The target is bacterial 2-amino-4-hydroxy-6-hydroxymethyldihydropteridine pyrophosphokinase.

Target sequence: MKYFLSLGSNVNAKENLDFAQKELKKILANVKSSSIYKTKAEGFNGDDFLNSVISGECNDSFDELNNKLKSLENAAARDRNAPKFSSRTLDIDIVLQIDEDDDILFESDEIQKYSFVSIPLKEII

Starting antibody Fv, numbered sequentially along each chain: VH: QVQLVQSGAEVKKPGASVKVSCKASGYTFTDHYMHWVRQAPGQGLEWMGYINLKLGRTKYNEKFKGKATMTSDTSASTAYMELSSLRSDDTAVYYCARRRRGPNQVLDYWGQGTTVTVSS VL: DIVMTQSPSTLSASVGDRVTITCKASQSTLFGAAWYQQKPGKAPKLLISDASKLQSGVPSRFSGSGSGTEFTLTISSLQPDDFATYFCQQSHNYAWTFGQGTKLEIK

The two are predicted to dock like this:
């Protein structure tokens, strides 16, 4: 399976994206990373976001990988008591899953909704 | 140079079978996919299915399940499509076409086509 | 499955004309449409992938554009060799879908 993951952070954002990439290389083979993109926080919330997309290969199912991604988010967000409307330490979402036939098994609606997903994704696909 | 050469025209009676071949050259056969596309007289293009030439795995358009069987011989760099229980409305040109690698799914090289005519 | 609808079905034009063929998809996908040219008695030939990426060996007078559900193929200065039928294509969820075709004829 080949997966594409959307990464986002606005708390120590560069450090958290670097942490995510380092840990994802332990889980995935043939890792590729997009450029990092900066976007403005919406509404009254926090600092600007940094966003990127990472691709890699593994034999995990969608749910198995997603559980590992939640564990990485929790490791980065040890302080999960952040107030509502506050910063996000690290978000990692599966946005694309491709099988061994190069067929798309999963495509997130976020790709069409958000340029901070689609632009970095198109960079490395 | 990528080249796909198909077997010659076939004339069949209803109820017969036909097996069309597609011989590939100029690239690594097992690193790609072979698709089959039909074009009935005066009509557009209709996708039939594919075979993953590395894994032998097939996917069919639902319309052609039970009608078409896609196989390959990797030692001969040749893909095959067999049509069973032929009917007059199976009369068409049948193309093999190579799928480009990756999720941007397009057919970058095509065979010359094989005309199959089904008549009493 | 995606439905691909081309317009017009037939287009009459002269050598040197700029022509545009449109393709509408019933839903949006990650990759833009591909475009193929088919001359009578010949196999289709890939011209454009992912809406706008010109294939190697295709003349630069061909271009593609579009995103979401609407895609266009443009020939900037029509040549005698360009009179053919043109098809758009996408794939989604294991289904490969071609438009019904646009026949480009000499005026």
């Amino acid at each position: 399976m080949k997966y594409f993951l959307s990464l986002g952070s606005n708390v120590n954002a560069k450090e958290n994206l670097d942490f995510a990439q380092k840990e994802l290389k332990k889980i995935l083979a043939n890792v590729k990373s997009s450029s990092i993109y900066k976007t403005k926080a919406e509404g009254f919330n926090g600092d600007d976001f940094l966003n990127s997309v990472i691709s890699g290969e593994c034999n995990d199912s969608f749910d198995e990988l997603n559980n590992k991604l939640k564990s990485l988010e929790n490791a980065a967000a040890r302080d999960r008591n952040a107030p509502k409307f506050s910063s996000r330490t690290l978000d990692i979402d599966i946005v694309l899953q491709i099988d061994e036939d190069d067929d798309i098994l999963f495509e997130s609606d976020e790709i069409q909704k958000y340029s901070f997903v689609s632009i970095p994704l198109k960079e490395i696909i | 140079q990528v080249q796909l050469v198909q077997s010659g025209a076939e004339v069949k009676k209803p109820g017969a079978s036909v097996k069309v071949s597609c011989k590939a050259s100029g690239y690594t056969f097992t690193d790609h996919y072979m698709h089959w596309v039909r074009q009935a007289p005066g009509q557009g293009l209709e996708w039939m299915g594919y075979i993953n030439l590395k894994l032998g795995r097939t996917k069919y358009n639902e319309k052609f399940k039970g009608k078409a069987t896609m196989t390959s011989d990797t030692s001969a760099s040749t893909a095959y499509m067999e049509l069973s229980s032929l009917r007059s409305d199976d009369t068409a040109v049948y193309y093999c076409a190579r799928r480009r690698r990756g999720p941007n799914q397009v057919l970058d090289y095509w065979g010359q086509g094989t005309t199959v005519t089904v008549s009493s | 499955d995606i439905v691909m609808t081309q317009s017009p079905s037939t287009l009459s034009a002269s050598v040197g004309d700029r022509v545009t063929i449109t393709c509408k998809a019933s839903q949006s996908t990650l990759f833009g449409a591909a475009w193929y040219q088919q001359k009578p008695g010949k196999a289709p030939k890939l011209l454009i992938s992912d809406a706008s990426k010109l294939q190697s060996g295709v003349p630069s007078r061909f271009s593609g554009s579009g995103s979401g559900t609407e895609f266009t193929l443009t020939i900037s200065s029509l040549q005698p060799d360009d009179f053919a039928t043109y098809f758009c294509q996408q794939s989604h969820n294991y289904a490969w879908t071609f438009g019904q075709g646009t026949k480009l004829e000499i005026k």

All structures and binding changes described here are computed by a model that judges predicted interfaces, and none is measured.

The first trial combines H:Y50R and H:R57Q in CDR-H2 (H: and L: mark the antibody's heavy and light chains; target residues have no prefix). Predicted binding is weaker. H:Y50 hydrogen-bonds to and lies against D101 and D103, while H:R57 forms salt bridges with E100 and D101. The variant cannot be placed reliably, so its contacts are unknown, and the starting antibody remains the working design.

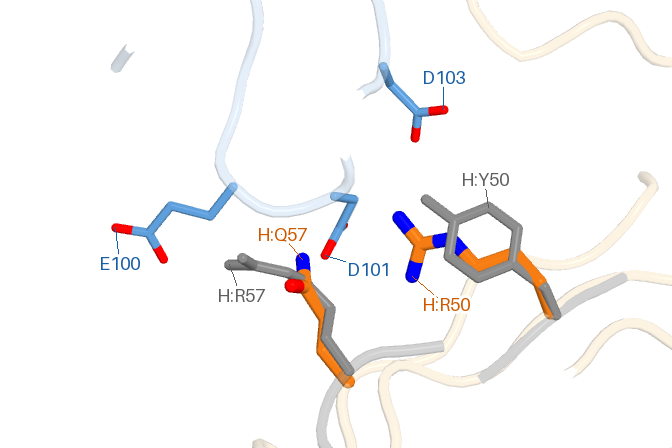
H:Y50R and H:R57Q are overlaid on the earlier pose near E100, D101 and D103, with old side chains gray, new ones orange and target residues blue. The close-ups each come from a single predicted structure, whose polar contacts are dashed; a bond that most other predictions lack is treated as absent in the text.

L:F31E, in CDR-L1, is predicted to be strongly deleterious. The phenylalanine rests against I125, and no dependable binding geometry emerges with glutamate. A carboxylate is probably a poor partner for this aliphatic surface.

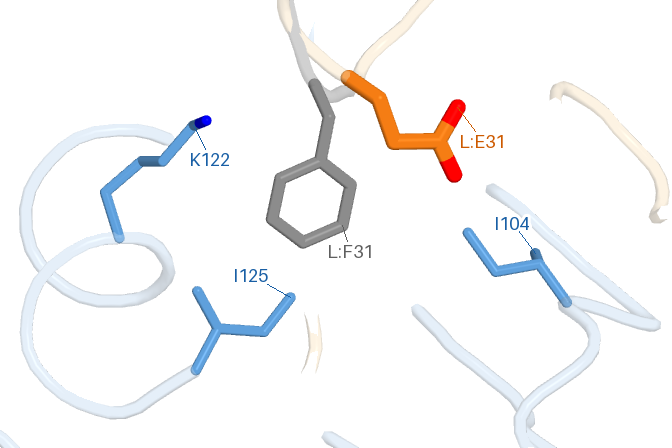
L:F31E is overlaid on the earlier pose beside I104, K122 and I125.

With H:Y50F and L:S28I together, predicted affinity falls sharply. Phenylalanine lacks the hydroxyl through which H:Y50 bonds to D101 and D103, whereas L:S28 in CDR-L1 only grazes Q112. The missing hydroxyl is a plausible cause, but the variant's placement is uncertain and the two effects cannot be separated.

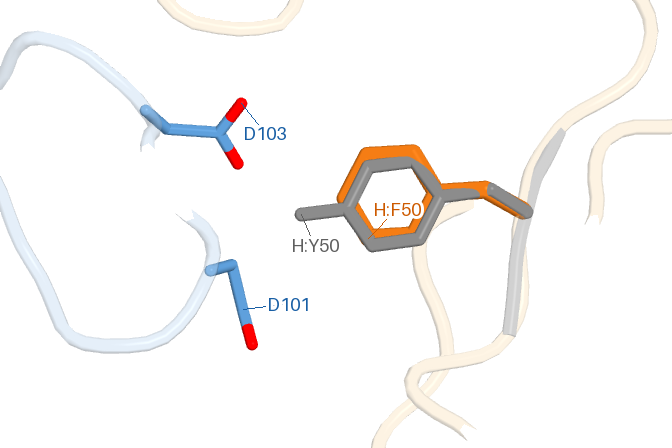
H:Y50F is superimposed on the earlier pose with D101 and D103.

The pair H:G102N and L:S28T is predicted to be neutral and is not kept. In CDR-H3, the glycine's backbone hydrogen bond to D102 gives way to a glancing contact, and H:R99 loses its salt bridge with D103. Threonine sits more closely against Q112 than serine does, which may offset those losses.

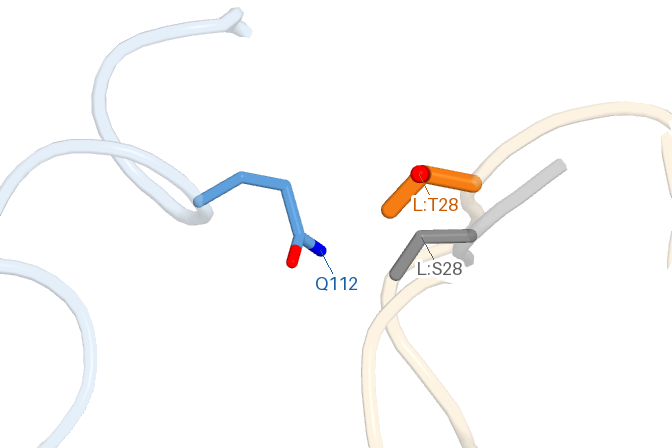
L:S28T is shown with Q112.

Combining L:L30E with L:F31W makes predicted binding much weaker. L:L30 nestles against the target's L96 and I125, its backbone bonding to E107 and K122, and L:F31 also meets I125. No reliable complex is found for the variant. Charge on a nonpolar patch, an oversized ring, or both could be responsible.

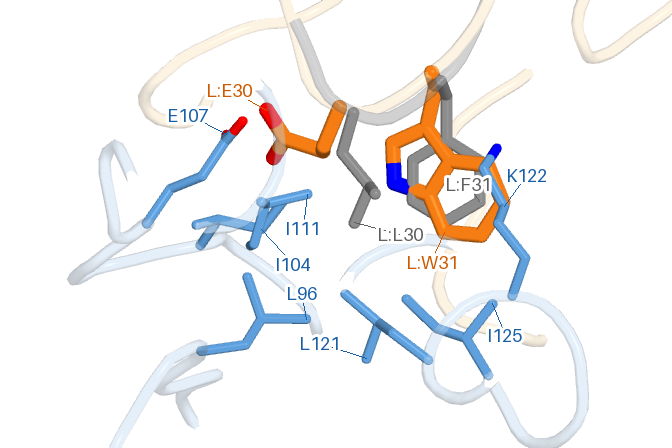
L:L30E and L:F31W are overlaid on the earlier pose among target residues including L96, E107, K122 and I125.

Predicted affinity falls steeply with L:F31Q. The ring that covers I125 is gone, and the antibody's position is again unresolved. Since glutamine is uncharged, the likely problem it shares with glutamate is the loss of a hydrophobic, aromatic surface.

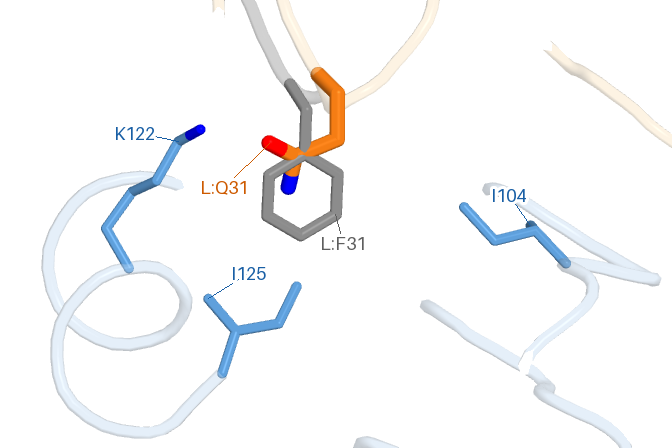
L:F31Q is shown with I104, K122 and I125.

H:R57N is predicted to be deleterious. Short, neutral asparagine cannot reproduce arginine's salt bridges with E100 and D101, and the model offers no trustworthy alternative arrangement. Together with the earlier glutamine variant, this suggests that a long, positive side chain suits the edge of this acidic loop.

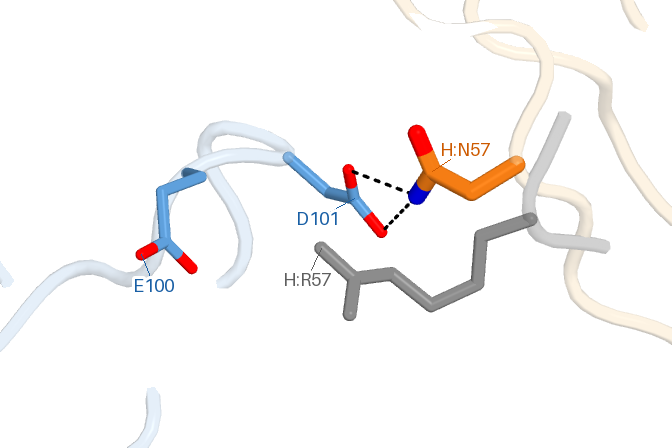
H:R57N is shown beside E100 and D101.

L:D50Q, in CDR-L2, leaves predicted binding about the same, and the working design stands. The salt bridge with K122 disappears, and glutamine finds no lasting partner. Other contacts shift, with L:F31 and L:N93 engaging I104 as L:L30 leaves I125. This ion pair appears dispensable, perhaps because the rearrangement compensates.

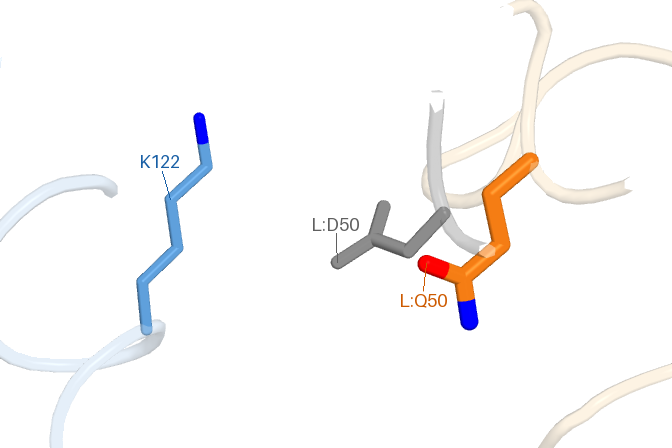
L:D50Q is shown with K122.

With H:Q105H in CDR-H3, predicted affinity rises, and the mutation enters the working design. Histidine preserves glutamine's hydrogen bond to the D102 backbone and lies against D103 instead of bonding to it. H:Y33 gains packing with D102, although hydrogen bonds from H:Y50 to D101 and L:Y94 to D99 lapse. The imidazole may help by offering both a hydrogen-bond donor and a flat face.

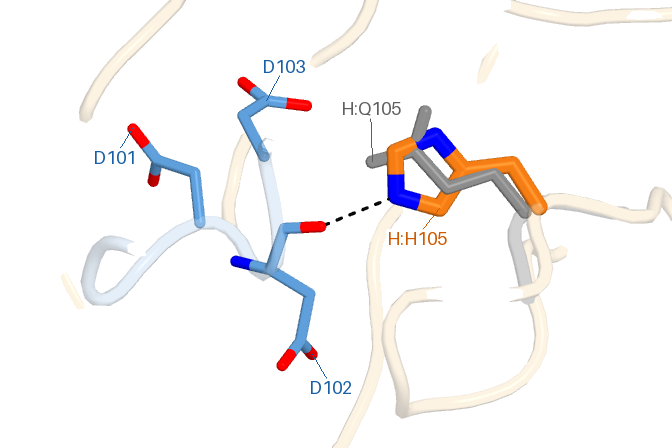
H:Q105H is shown with D101, D102 and D103.

On this background, L:S28M weakens predicted binding. The serine here makes a backbone hydrogen bond to Q112, which methionine exchanges for packing. A flexible nonpolar chain may gain too little against a polar residue to repay the exchange.

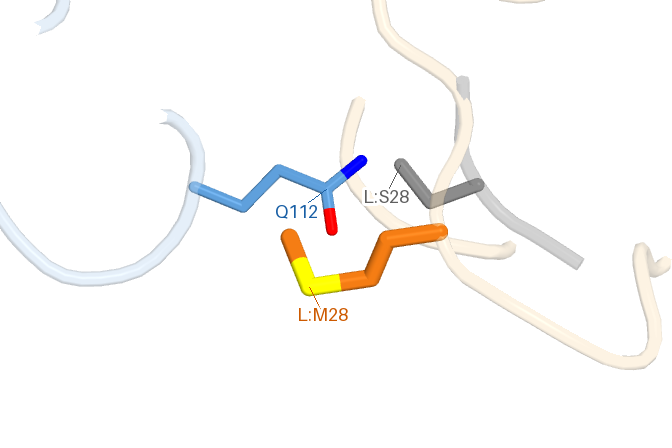
L:S28M is shown beside Q112.

H:H105F is predicted to be deleterious, so histidine stays. Phenylalanine leans on I104, giving up both the bond to the D102 backbone and the contact with D103. Glutamine and histidine can each donate that bond, which suggests that a ring alone is insufficient here.

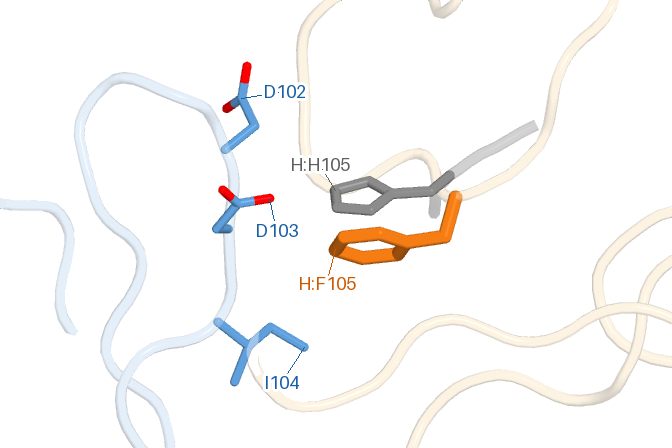
H:H105F is shown with D102, D103 and I104.

The combination of L:L30Y and L:N93K is predicted to be beneficial, and both join the working design. Tyrosine retains the backbone bond to E107 and the contact with I125. It lets go of the target's L96 and K122 but reaches the helical residues I111 and L121. In CDR-L3, the lysine merely brushes I104 and L105, much as asparagine brushes I104. Elsewhere, L:F31 gains I104, and heavy-chain polar contacts shift from D103 toward D101. Broader hydrophobic coverage is an attractive explanation, but extra positive charge near an acidic target could also contribute.

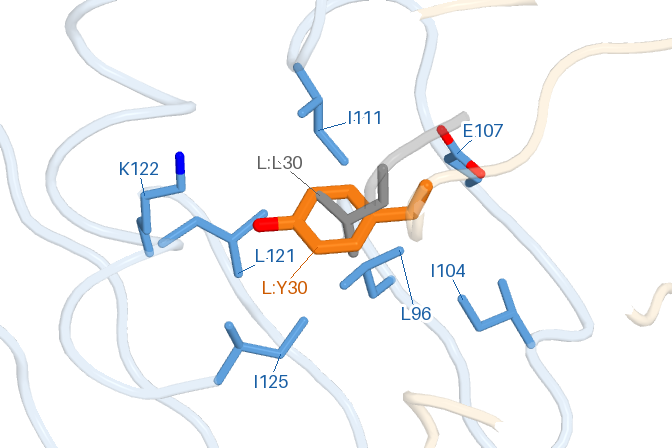
L:L30Y is shown among target residues including E107, I111, L121 and I125.

When H:R99Y accompanies L:Y30K, predicted binding is far weaker. The mutations remove a CDR-H3 arginine that bonds to the D101 backbone and the ring that spans I111, L121 and I125. With no credible placement for the variant, either loss could account for the result.

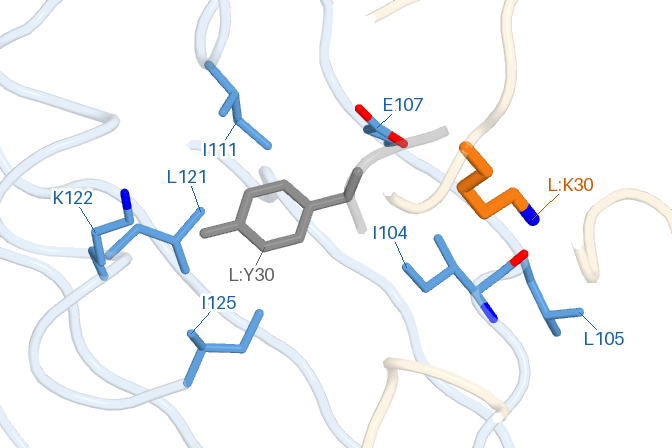
L:Y30K is overlaid on the earlier pose near residues including E107, I111, L121 and I125.

H:M34I in CDR-H1 and L:W96T in CDR-L3 together lower predicted affinity. Neither position holds a persistent contact with the target before or after. Other residues adjust, with H:Y33 losing its bond to the E100 backbone and H:Y50 switching its hydrogen bond from D101 to D103, so the effect is presumably indirect.

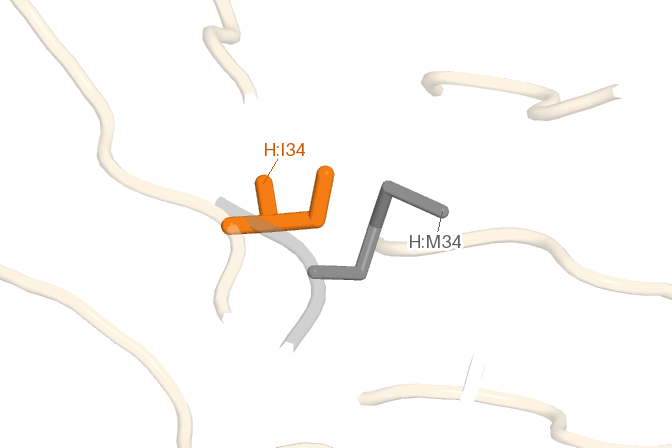
H:M34I is shown, with no target residue close enough to draw.

L:S28M, tried now alongside L:Y30 and L:K93, again gives weaker predicted binding. Methionine turns a faint contact with Q112 into closer packing, and no other contact changes. The contacts do not explain this result, and the hydrogen bond lost in the earlier methionine trial is unlikely to be the whole explanation there.

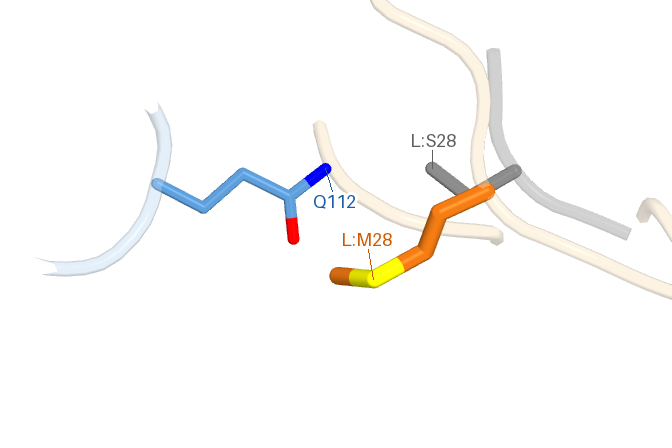
L:S28M is shown with Q112.

H:K59D, in CDR-H2, is predicted to be strongly deleterious. Lysine only skims D101, and aspartate makes no sustained contact. Hydrogen bonds from H:Y33 to the D101 backbone and from L:Y30 to E107 vanish, although other contacts form. Charge reversal beside the acidic loop probably turns attraction into repulsion, which needs no direct contact.

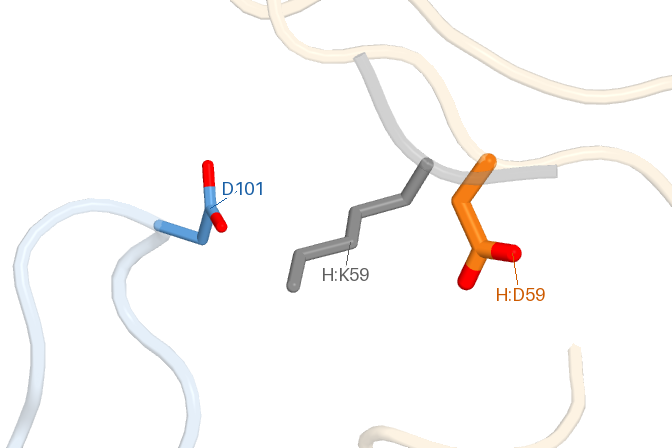
H:K59D is shown near D101.

With L:W96T alone, predicted affinity falls. Neither side chain engages the target consistently, yet H:H105 loses its hold on D102 and D103, even as H:Y50 and H:R99 regain D103. The bulky tryptophan may brace the neighboring binding loops. Its removal could also explain the earlier result with H:M34I.

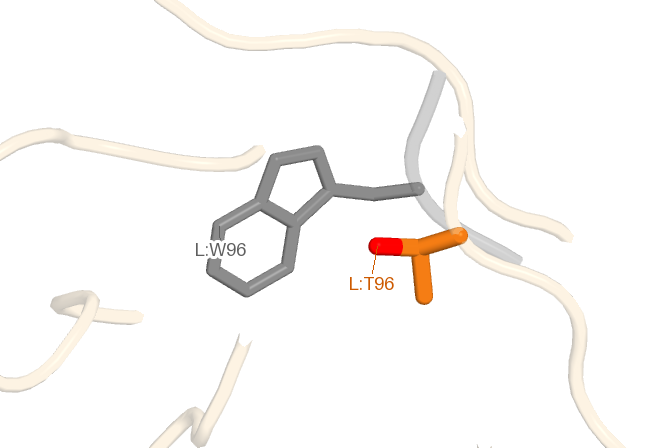
L:W96T is shown, with no target residue near enough to draw.

The best design overall carries H:Q105H, L:L30Y and L:N93K. Its predicted binding is much stronger than that of the starting antibody, and its interface is modelled with moderate confidence.

Final sequence: VH: QVQLVQSGAEVKKPGASVKVSCKASGYTFTDHYMHWVRQAPGQGLEWMGYINLKLGRTKYNEKFKGKATMTSDTSASTAYMELSSLRSDDTAVYYCARRRRGPNHVLDYWGQGTTVTVSS VL: DIVMTQSPSTLSASVGDRVTITCKASQSTYFGAAWYQQKPGKAPKLLISDASKLQSGVPSRFSGSGSGTEFTLTISSLQPDDFATYFCQQSHKYAWTFGQGTKLEIK

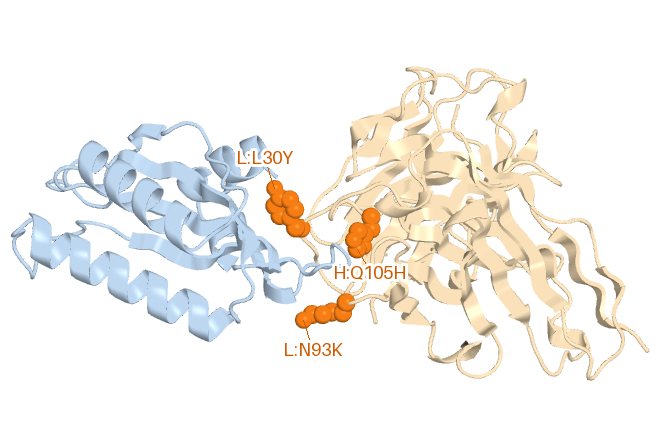
The whole final complex is shown with the target pale blue, the antibody pale orange, and the side chains of H:Q105H, L:L30Y and L:N93K as orange spheres.

The predictions favor a binder that meets the acidic loop from D99 to D103 with hydrogen-bond donors and positive charge. Tyrosines H:Y33, H:Y50 and L:Y94 both bond and pack there, joined by polar contacts from H:N52, H:R57 and H:R99. At H:105, histidine, which combines a donor with a ring, is preferred to glutamine or phenylalanine. Replacing H:R57 with a neutral amide is disfavored, and making the nearby H:K59 acidic is strongly so.

The nonpolar surface formed by I104, I111, L121 and I125 is best served in these models by the aromatic pair L:Y30 and L:F31, though the tyrosine's benefit is seen only together with L:K93. The predictions argue against glutamate or glutamine at L:31 and, less directly, against charge at L:30. They also favor keeping a small polar residue at L:28 and preserving L:W96, which appears to support the interface from behind, while the salt bridge from L:D50 to K122 seems optional.